# Designing a minibinder against a DUF3617 family protein

The target was a DUF3617 family protein from Altericroceibacterium indicum.

Target sequence: MRSFSVQPGRWLVAGLALAGAVPALAAGGKLAMLDSLDKGMWELRVRGNERLERICMRNGREFIQVEHRQPGCERFVVKDSPNEVIVQYTCHGNGYGRTSIRKEASGLAQLKSQGISNGRPFSIDAELRRVGSC

Starting binder sequence: SEERLKRLYEEYYLIKMVMEDDDVDPAKIIKFLKENGMPNMAEIYIKFANMDPEEQERVLKELKEEIEAAEA

A model of the two together, with the target as the first chain:
Amino acid sequence: MRSFSVQPGRWLVAGLALAGAVPALAAGGKLAMLDSLDKGMWELRVRGNERLERICMRNGREFIQVEHRQPGCERFVVKDSPNEVIVQYTCHGNGYGRTSIRKEASGLAQLKSQGISNGRPFSIDAELRRVGSC
Amino acid sequence: SEERLKRLYEEYYLIKMVMEDDDVDPAKIIKFLKENGMPNMAEIYIKFANMDPEEQERVLKELKEEIEAAEA
Repeated sequence: MRSFSVQPGRWLVAGLALAGAVPALAAGGKLAMLDSLDKGMWELRVRGNERLERICMRNGREFIQVEHRQPGCERFVVKDSPNEVIVQYTCHGNGYGRTSIRKEASGLAQLKSQGISNGRPFSIDAELRRVGSC
Repeated sequence: SEERLKRLYEEYYLIKMVMEDDDVDPAKIIKFLKENGMPNMAEIYIKFANMDPEEQERVLKELKEEIEAAEA
């Protein structure tokens, strides 16, 4: 180990350090982009019809299975980037789906989801927008 | 029949996935399908992925027409 005589250096160059170290907002772990979204009440507004849902978002994973509101589904992360996630899932006997969520801001995202639910195809293209607190 | 219609929906789902997935690794999709008890869908996915875009469009159109007829 290099014997480093501590120069009474000016670690006060701190102003520089903070600029460089910051915004690894992508936390560790899978689907970190979803963790970067603001918590609260979100609206899912489907394009091309009148469907509008409110979802209390606590960690972002609530958005993955909007057409399969049920437990017991297996998930596979297809893409996991700072601005987009894609998750494939199967609900064993009740169909499957694939959801893409693309972040535009901490309170705004685009969602696409397609698959089979209750024996019928679905394909939705929607805006997710935070509208308040739960 | 219900079985035929179910198969048409599955093919429609898979051809749309292939045509819309231009930044996704096909090997990961194939692996997921096989690991979750859907190996025949993995084979269909591979078949559709090997088609050129013009053939993919024709298959999509034919599937839409077959589904529409079967639902009538």

All structures and outcomes described here were predicted by computation, and none was measured in a laboratory.

## The loops and helix 2

The first variant carried Asp21Gln and ranked lower than the starting binder, which remained the working design. Asp21, in the loop after helix 1, had formed a salt bridge with the target's Arg98. A neutral amide cannot replace that charge pairing, a likely reason for the loss, although the variant's pose was too uncertain to interpret.

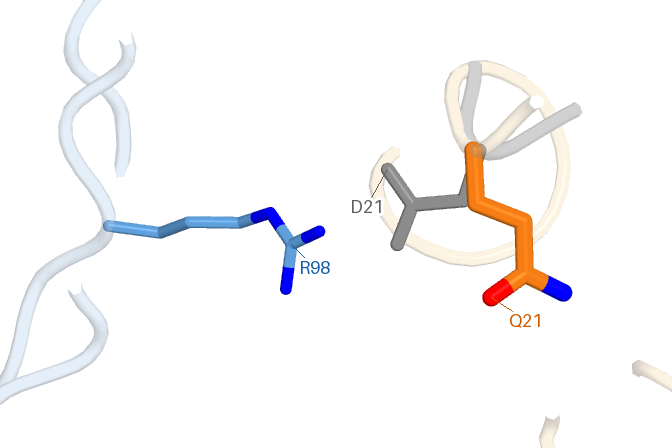
Asp21Gln beside target Arg98, with the variant laid onto the earlier pose, the old side chain in gray, the new one in orange and the target residue in blue. The close-ups each come from a single predicted structure, whose polar contacts are dashed; the description keeps to bonds found in a majority of the models.

Leu33Tyr, in helix 2, made the modelled interaction much stronger and entered the working design. Leucine had made no consistent contact with the target, whereas tyrosine just reached its Gln88. The longer, hydroxyl-tipped side chain may have suited this polar neighbor, but so light a contact hardly explained the size of the gain.

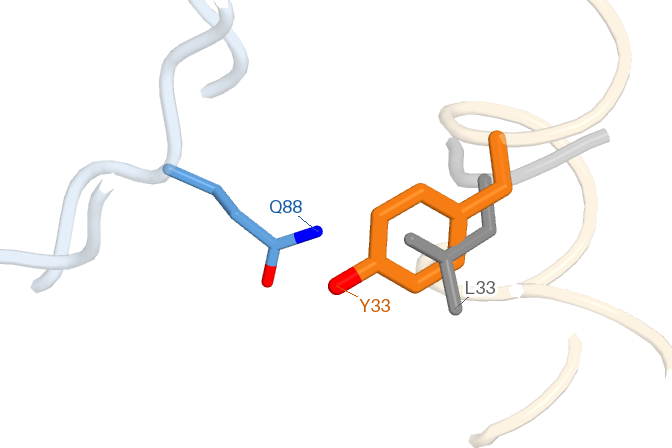
Leu33Tyr with target Gln88.

Val24Phe + Met38Leu changed the loops on either side of helix 2, gave a large predicted loss and was discarded. Phe24 rested against target Val78, as valine had. Met38 had lain against target Thr90 and Tyr96, but the shorter, branched leucine only grazed Thr90. Contacts from binder Met17 to target Arg98 and from binder Phe32 to target Tyr89 also disappeared. The effects of the two substitutions could not be separated.

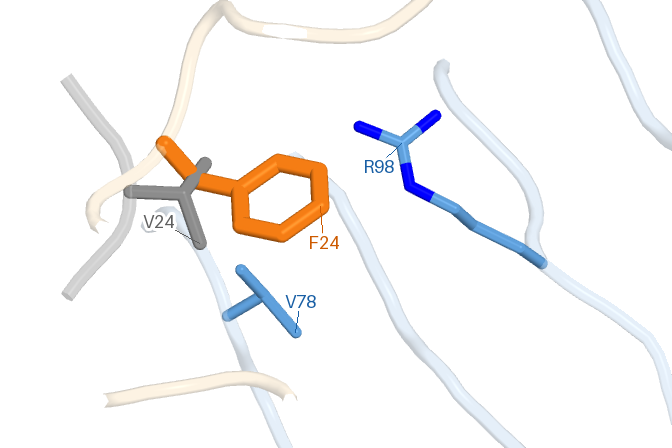
Val24Phe with target Val78 and Arg98.

## Along helix 1

With Glu10Ser, the binder scored below the working design, so glutamate stayed. Both side chains only brushed the target's Tyr96, and the contacts offered no explanation. Serine's weaker tendency to form a helix may have contributed.

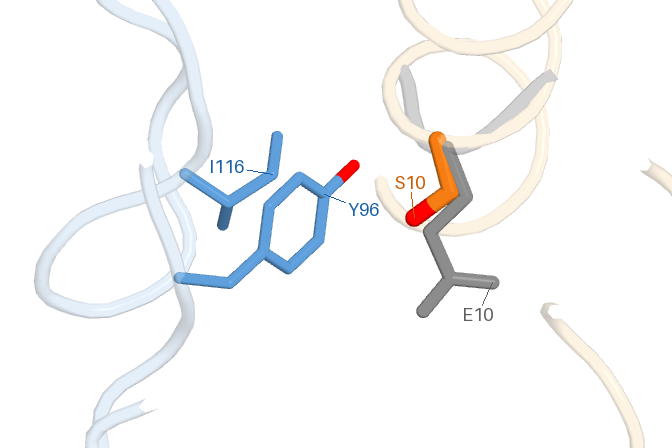
Glu10Ser with target Tyr96 and Ile116, the old binder laid onto the new pose.

Glu20Val was expected to reduce affinity and was not kept. Glu20 had formed a hydrogen bond with the target's Gln114. Valine, short and nonpolar, made no lasting contact in its place, which probably accounted for the loss.

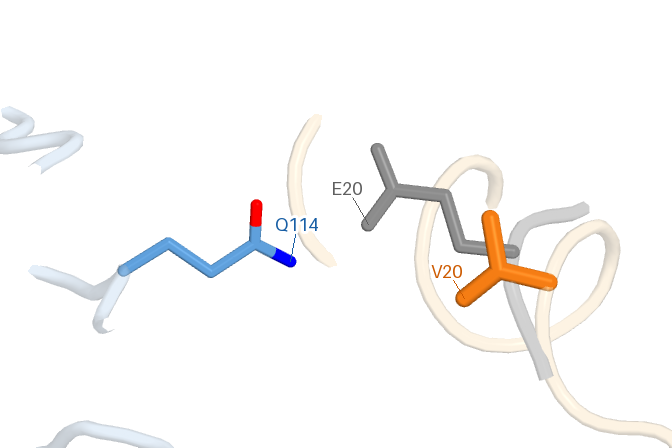
Glu20Val with target Gln114.

Tyr13Phe brought a large predicted gain and joined Tyr33 in the working design. The tyrosine had lain against target Tyr96, Gln114 and Gly115; phenylalanine kept the latter two and exchanged Tyr96 for Ser123. Binder Glu10 now packed against Tyr96 and hydrogen-bonded to it, and binder Lys6 reached target Ile116, although binder Tyr9 and Met38 lost touch with target Ile116 and Thr90, respectively. Removing the hydroxyl may have let the ring settle differently and left Tyr96 available to Glu10.

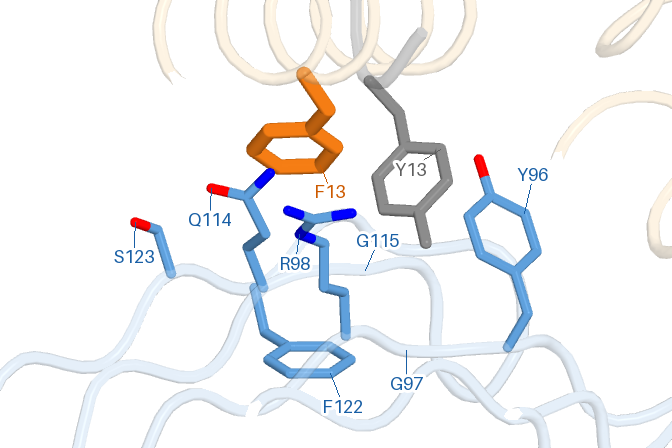
Tyr13Phe among target Tyr96, Arg98, Gln114, Gly115 and Ser123.

The variant Lys6Arg + Glu10His ranked far lower and was set aside. Arg6 gave up lysine's packing against target Ile116 and merely skimmed target Gly119, while His10 preserved the hydrogen bond to target Tyr96 and the packing around it. The binder shifted, adding contacts through its Tyr9 and Phe13 but separating its Phe32 from target Gln88. Keeping the hydrogen bond was evidently not enough, though either substitution could have been responsible.

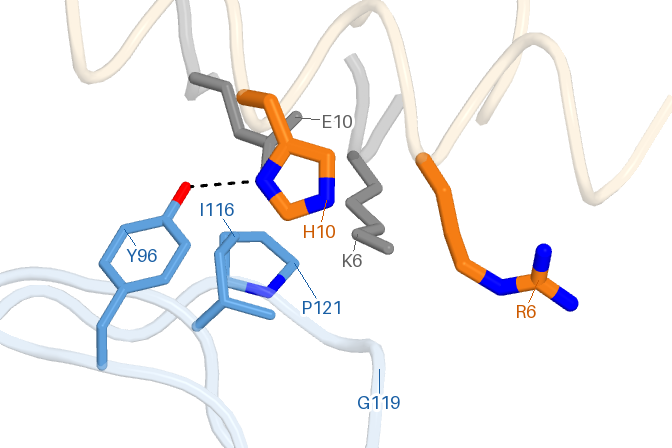
Lys6Arg + Glu10His with target Tyr96, Ile116, Gly119 and Pro121.

## Around the target's Gln88, Tyr96 and Ile116

Met38Trp, in the loop after helix 2, made the modelled interaction much weaker, and methionine was retained. Where Met38 had touched target Tyr96, tryptophan covered Thr90 and Gly95 as well, and binder Phe32 gained target Glu74 and Arg75. However, binder Glu10 lost its hold on Tyr96, and binder Lys16 lost a hydrogen bond to target Gln114. The bulky indole seemed to add packing at the expense of polar contacts along helix 1.

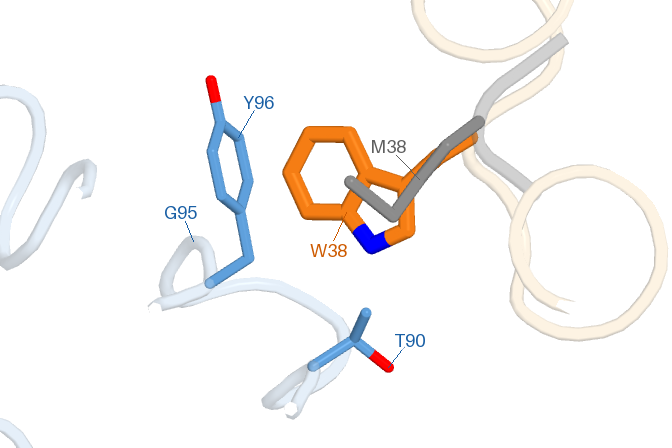
Met38Trp with target Thr90, Gly95 and Tyr96.

Tyr33Phe scored far below the working design and was rejected. By this stage Tyr33 was hydrogen-bonded to the target's Gln88, which phenylalanine scarcely reached. The pose moved, parting binder Lys6 from target Ile116 and binder Glu10 from target Tyr96. The same chemical change thus had opposite results at positions 13 and 33, probably because the hydroxyl here had a partner that helped orient the binder.

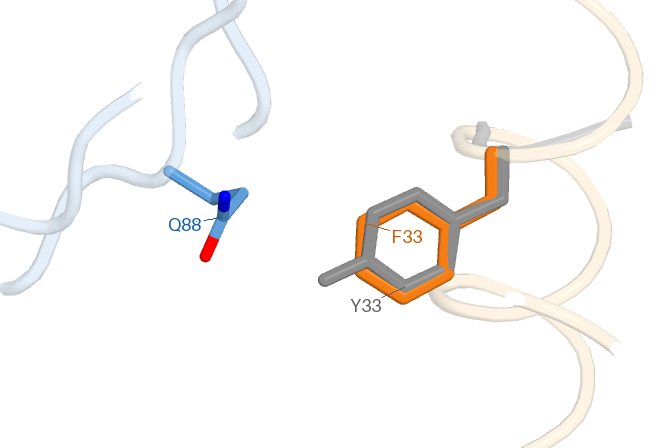
Tyr33Phe with target Gln88, the old binder laid onto the new pose.

A predicted loss followed Lys6Tyr, near the start of helix 1, so lysine stayed. Tyrosine still packed against target Ile116, and binder Asn36 gained a contact with target His92. Nothing in these contacts explained the decline.

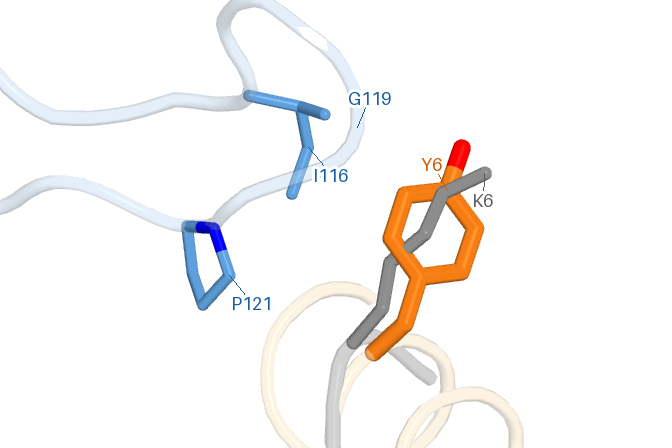
Lys6Tyr with target Ile116, Gly119 and Pro121.

Lys31Ile, in helix 2, was expected to reduce affinity sharply and was dropped. Neither side chain engaged the target consistently, yet binder Glu10 lost its hydrogen bond and packing with target Tyr96, while binder Phe32 and Met38 gained target Glu74 and Thr90, respectively. The effect appeared indirect, perhaps because a hydrophobic, β-branched residue altered how the helix sat.

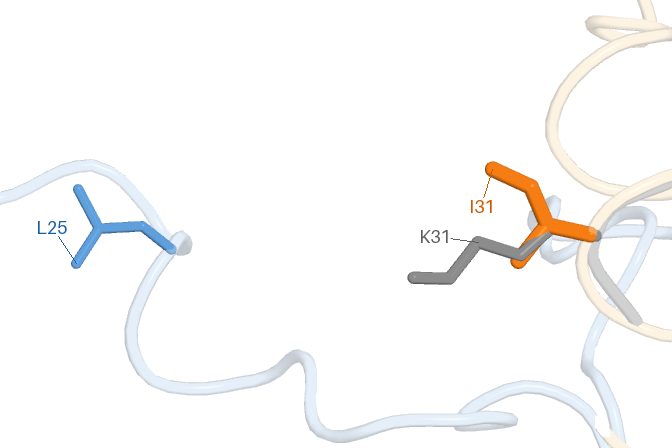
Lys31Ile with target Leu25.

## Helix 1 and the loop facing the target's Arg98

Asp21Gln was tried again, now alongside Phe13 and Tyr33, and ranked far lower than the working design. Once more the variant could not be placed reliably on the target. Aspartate was kept, and the repeated loss suggested that its salt bridge to target Arg98 mattered in both backgrounds.

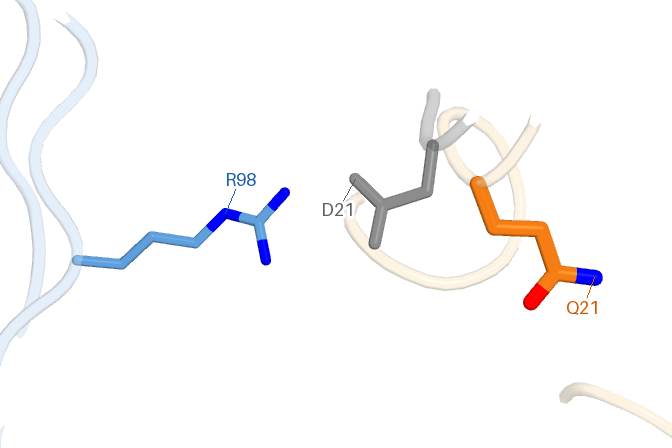
Asp21Gln with target Arg98, the variant laid onto the earlier pose.

Lys6Arg + Glu10Asp weakened the modelled interaction and was not carried forward. This time Arg6 stayed against target Ile116. Asp10 kept the hydrogen bond to target Tyr96 but no longer packed against Tyr96 or Ile116, and the pose shifted, giving binder Phe13, Ile29 and Phe32 new contacts. Glutamate's extra methylene may have supplied useful packing, but the accompanying arginine prevented a firm conclusion.

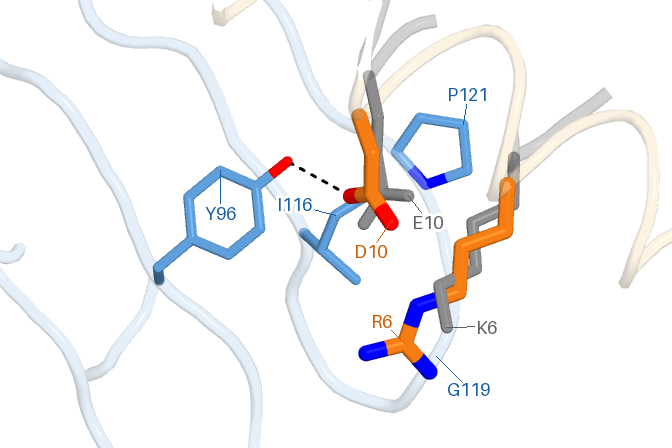
Lys6Arg + Glu10Asp with target Tyr96, Ile116, Gly119 and Pro121.

Asp21Glu produced a large predicted loss, leaving the working design unchanged. Despite carrying the same charge, glutamate made only glancing contact with target Arg98 in place of the salt bridge. The binder moved, and its Lys6 and Glu10 came away from target Ile116 and Tyr96, respectively. Together with the glutamine variants, this implied that position 21 depended on aspartate's short reach, and that charge alone was insufficient.

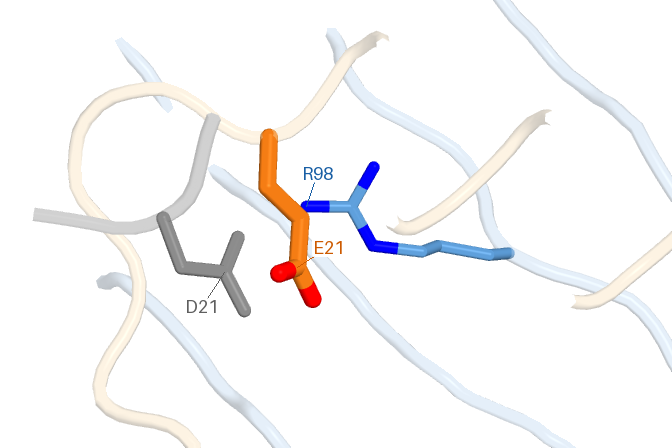
Asp21Glu with target Arg98.

## Facing the target's Pro121, Gln114 and Phe76

Tyr9Phe + Lys16Thr, both in helix 1, scored far below the working design, and neither was adopted. Phe9 kept the contact with target Pro121, but threonine, much shorter than lysine, lost the hydrogen bond to target Gln114. Binder Phe13 gained neighbors, while binder Glu10 lost its bond to target Tyr96 and its contact with Ile116, and binder Phe32 left target Gln88. The missing hydrogen bonds were a plausible cause, although neither substitution was tested alone.

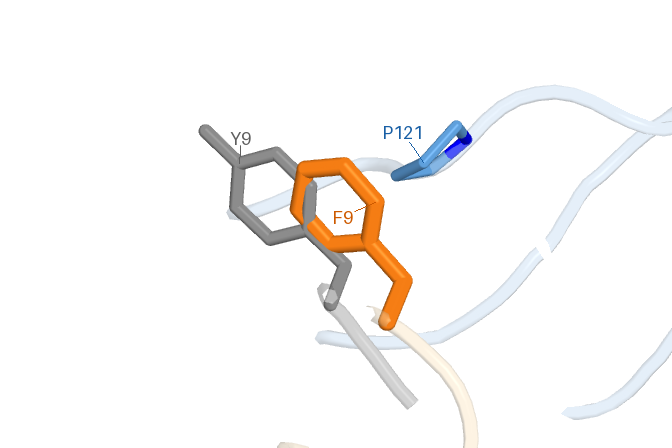
Tyr9Phe with target Pro121.

Under Tyr9Ser the modelled interaction became much weaker, so tyrosine remained. Serine still touched target Pro121, but the pose shifted. Binder Phe13 and Met17 found new contacts, whereas binder Glu10 lost its hydrogen bond to target Tyr96 and binder Phe32 again left target Gln88. Aromatic rings stack well against proline, and the small serine probably offered too little surface to steady the helix.

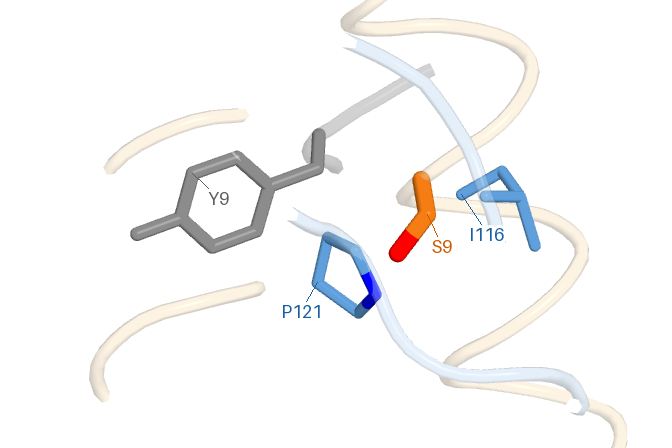
Tyr9Ser with target Ile116 and Pro121.

Met17Asp + Ile29Leu, in helices 1 and 2, was expected to enhance affinity and became the working design. Met17 had simply rested against target Arg98; aspartate kept that contact and added a salt bridge to it and a hydrogen bond to target Gln114. Leu29 packed against target Phe76, which isoleucine had only brushed. Binder Val24 also reached Phe76, and binder Phe32 traded target Tyr89 for Glu74 and Arg75. Better charge pairing, closer hydrophobic fit or both could have produced the gain.

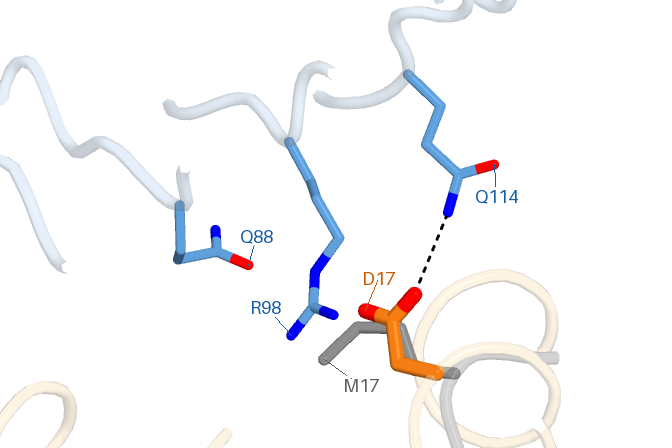
Met17Asp with target Gln88, Arg98 and Gln114.

Phe13Leu, in helix 1, ranked lower than this working design and was not retained. Leucine still met target Gln114 and Gly115 but no longer reached Ser123. Binder Val24 also lost target Val78, and binder Phe32 lost target Gln88. The smaller aliphatic side chain apparently covered this surface less well than a flat ring.

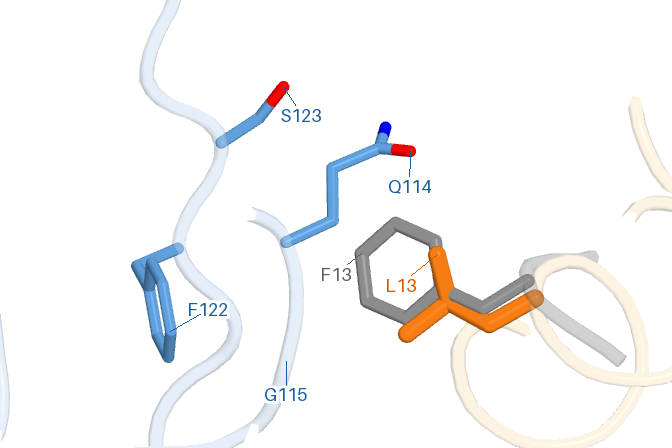
Phe13Leu with target Gln114, Gly115, Phe122 and Ser123.

## The interface as a whole

The best design carried Tyr13Phe + Met17Asp + Ile29Leu + Leu33Tyr. It ranked far higher than the starting binder, and its interface was predicted with confidence.

Final binder sequence: SEERLKRLYEEYFLIKDVMEDDDVDPAKLIKFYKENGMPNMAEIYIKFANMDPEEQERVLKELKEEIEAAEA

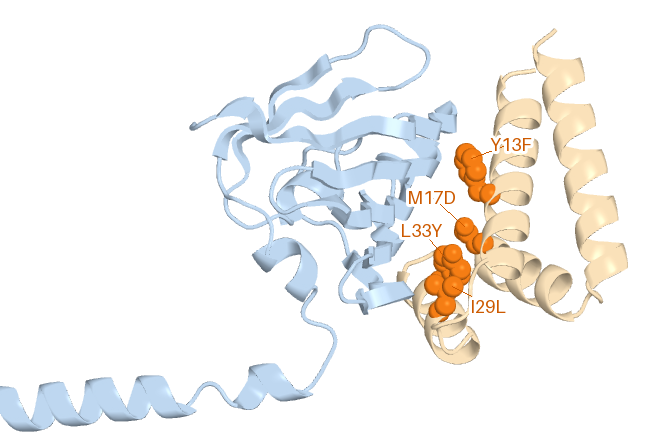
The whole final complex, with the target in pale blue, the binder in pale orange and the side chains that differ from the start as orange spheres.

On binder helix 1, the predictions favored phenylalanine over tyrosine or leucine at position 13, lying across target Gln114, Gly115 and Ser123. Around it they preferred Tyr9 against target Pro121, Lys6 against target Ile116, and the long polar side chains of Glu10 and Lys16, hydrogen-bonded to target Tyr96 and Gln114, respectively. The target's Arg98 was best matched by short acidic residues: binder Asp21 and probably Asp17, which was tested only together with Leu29.

On helix 2, the predictions favored a tyrosine at position 33 whose hydroxyl could reach target Gln88. The binder's hydrophobic Val24, Leu29 and Phe32 gathered around target Phe76, while its flexible Met38 and Met41 lay against target Tyr96.

The changes to avoid, by these predictions, were lengthening or neutralizing binder Asp21, removing the Tyr33 hydroxyl, shrinking Tyr9 or Glu10, placing tryptophan at position 38, and replacing Glu20 or Lys31 with β-branched hydrophobic residues. Many of the large predicted losses broke the hydrogen bond between binder Glu10 and target Tyr96, even from a distance, and extra packing elsewhere did not rescue those variants.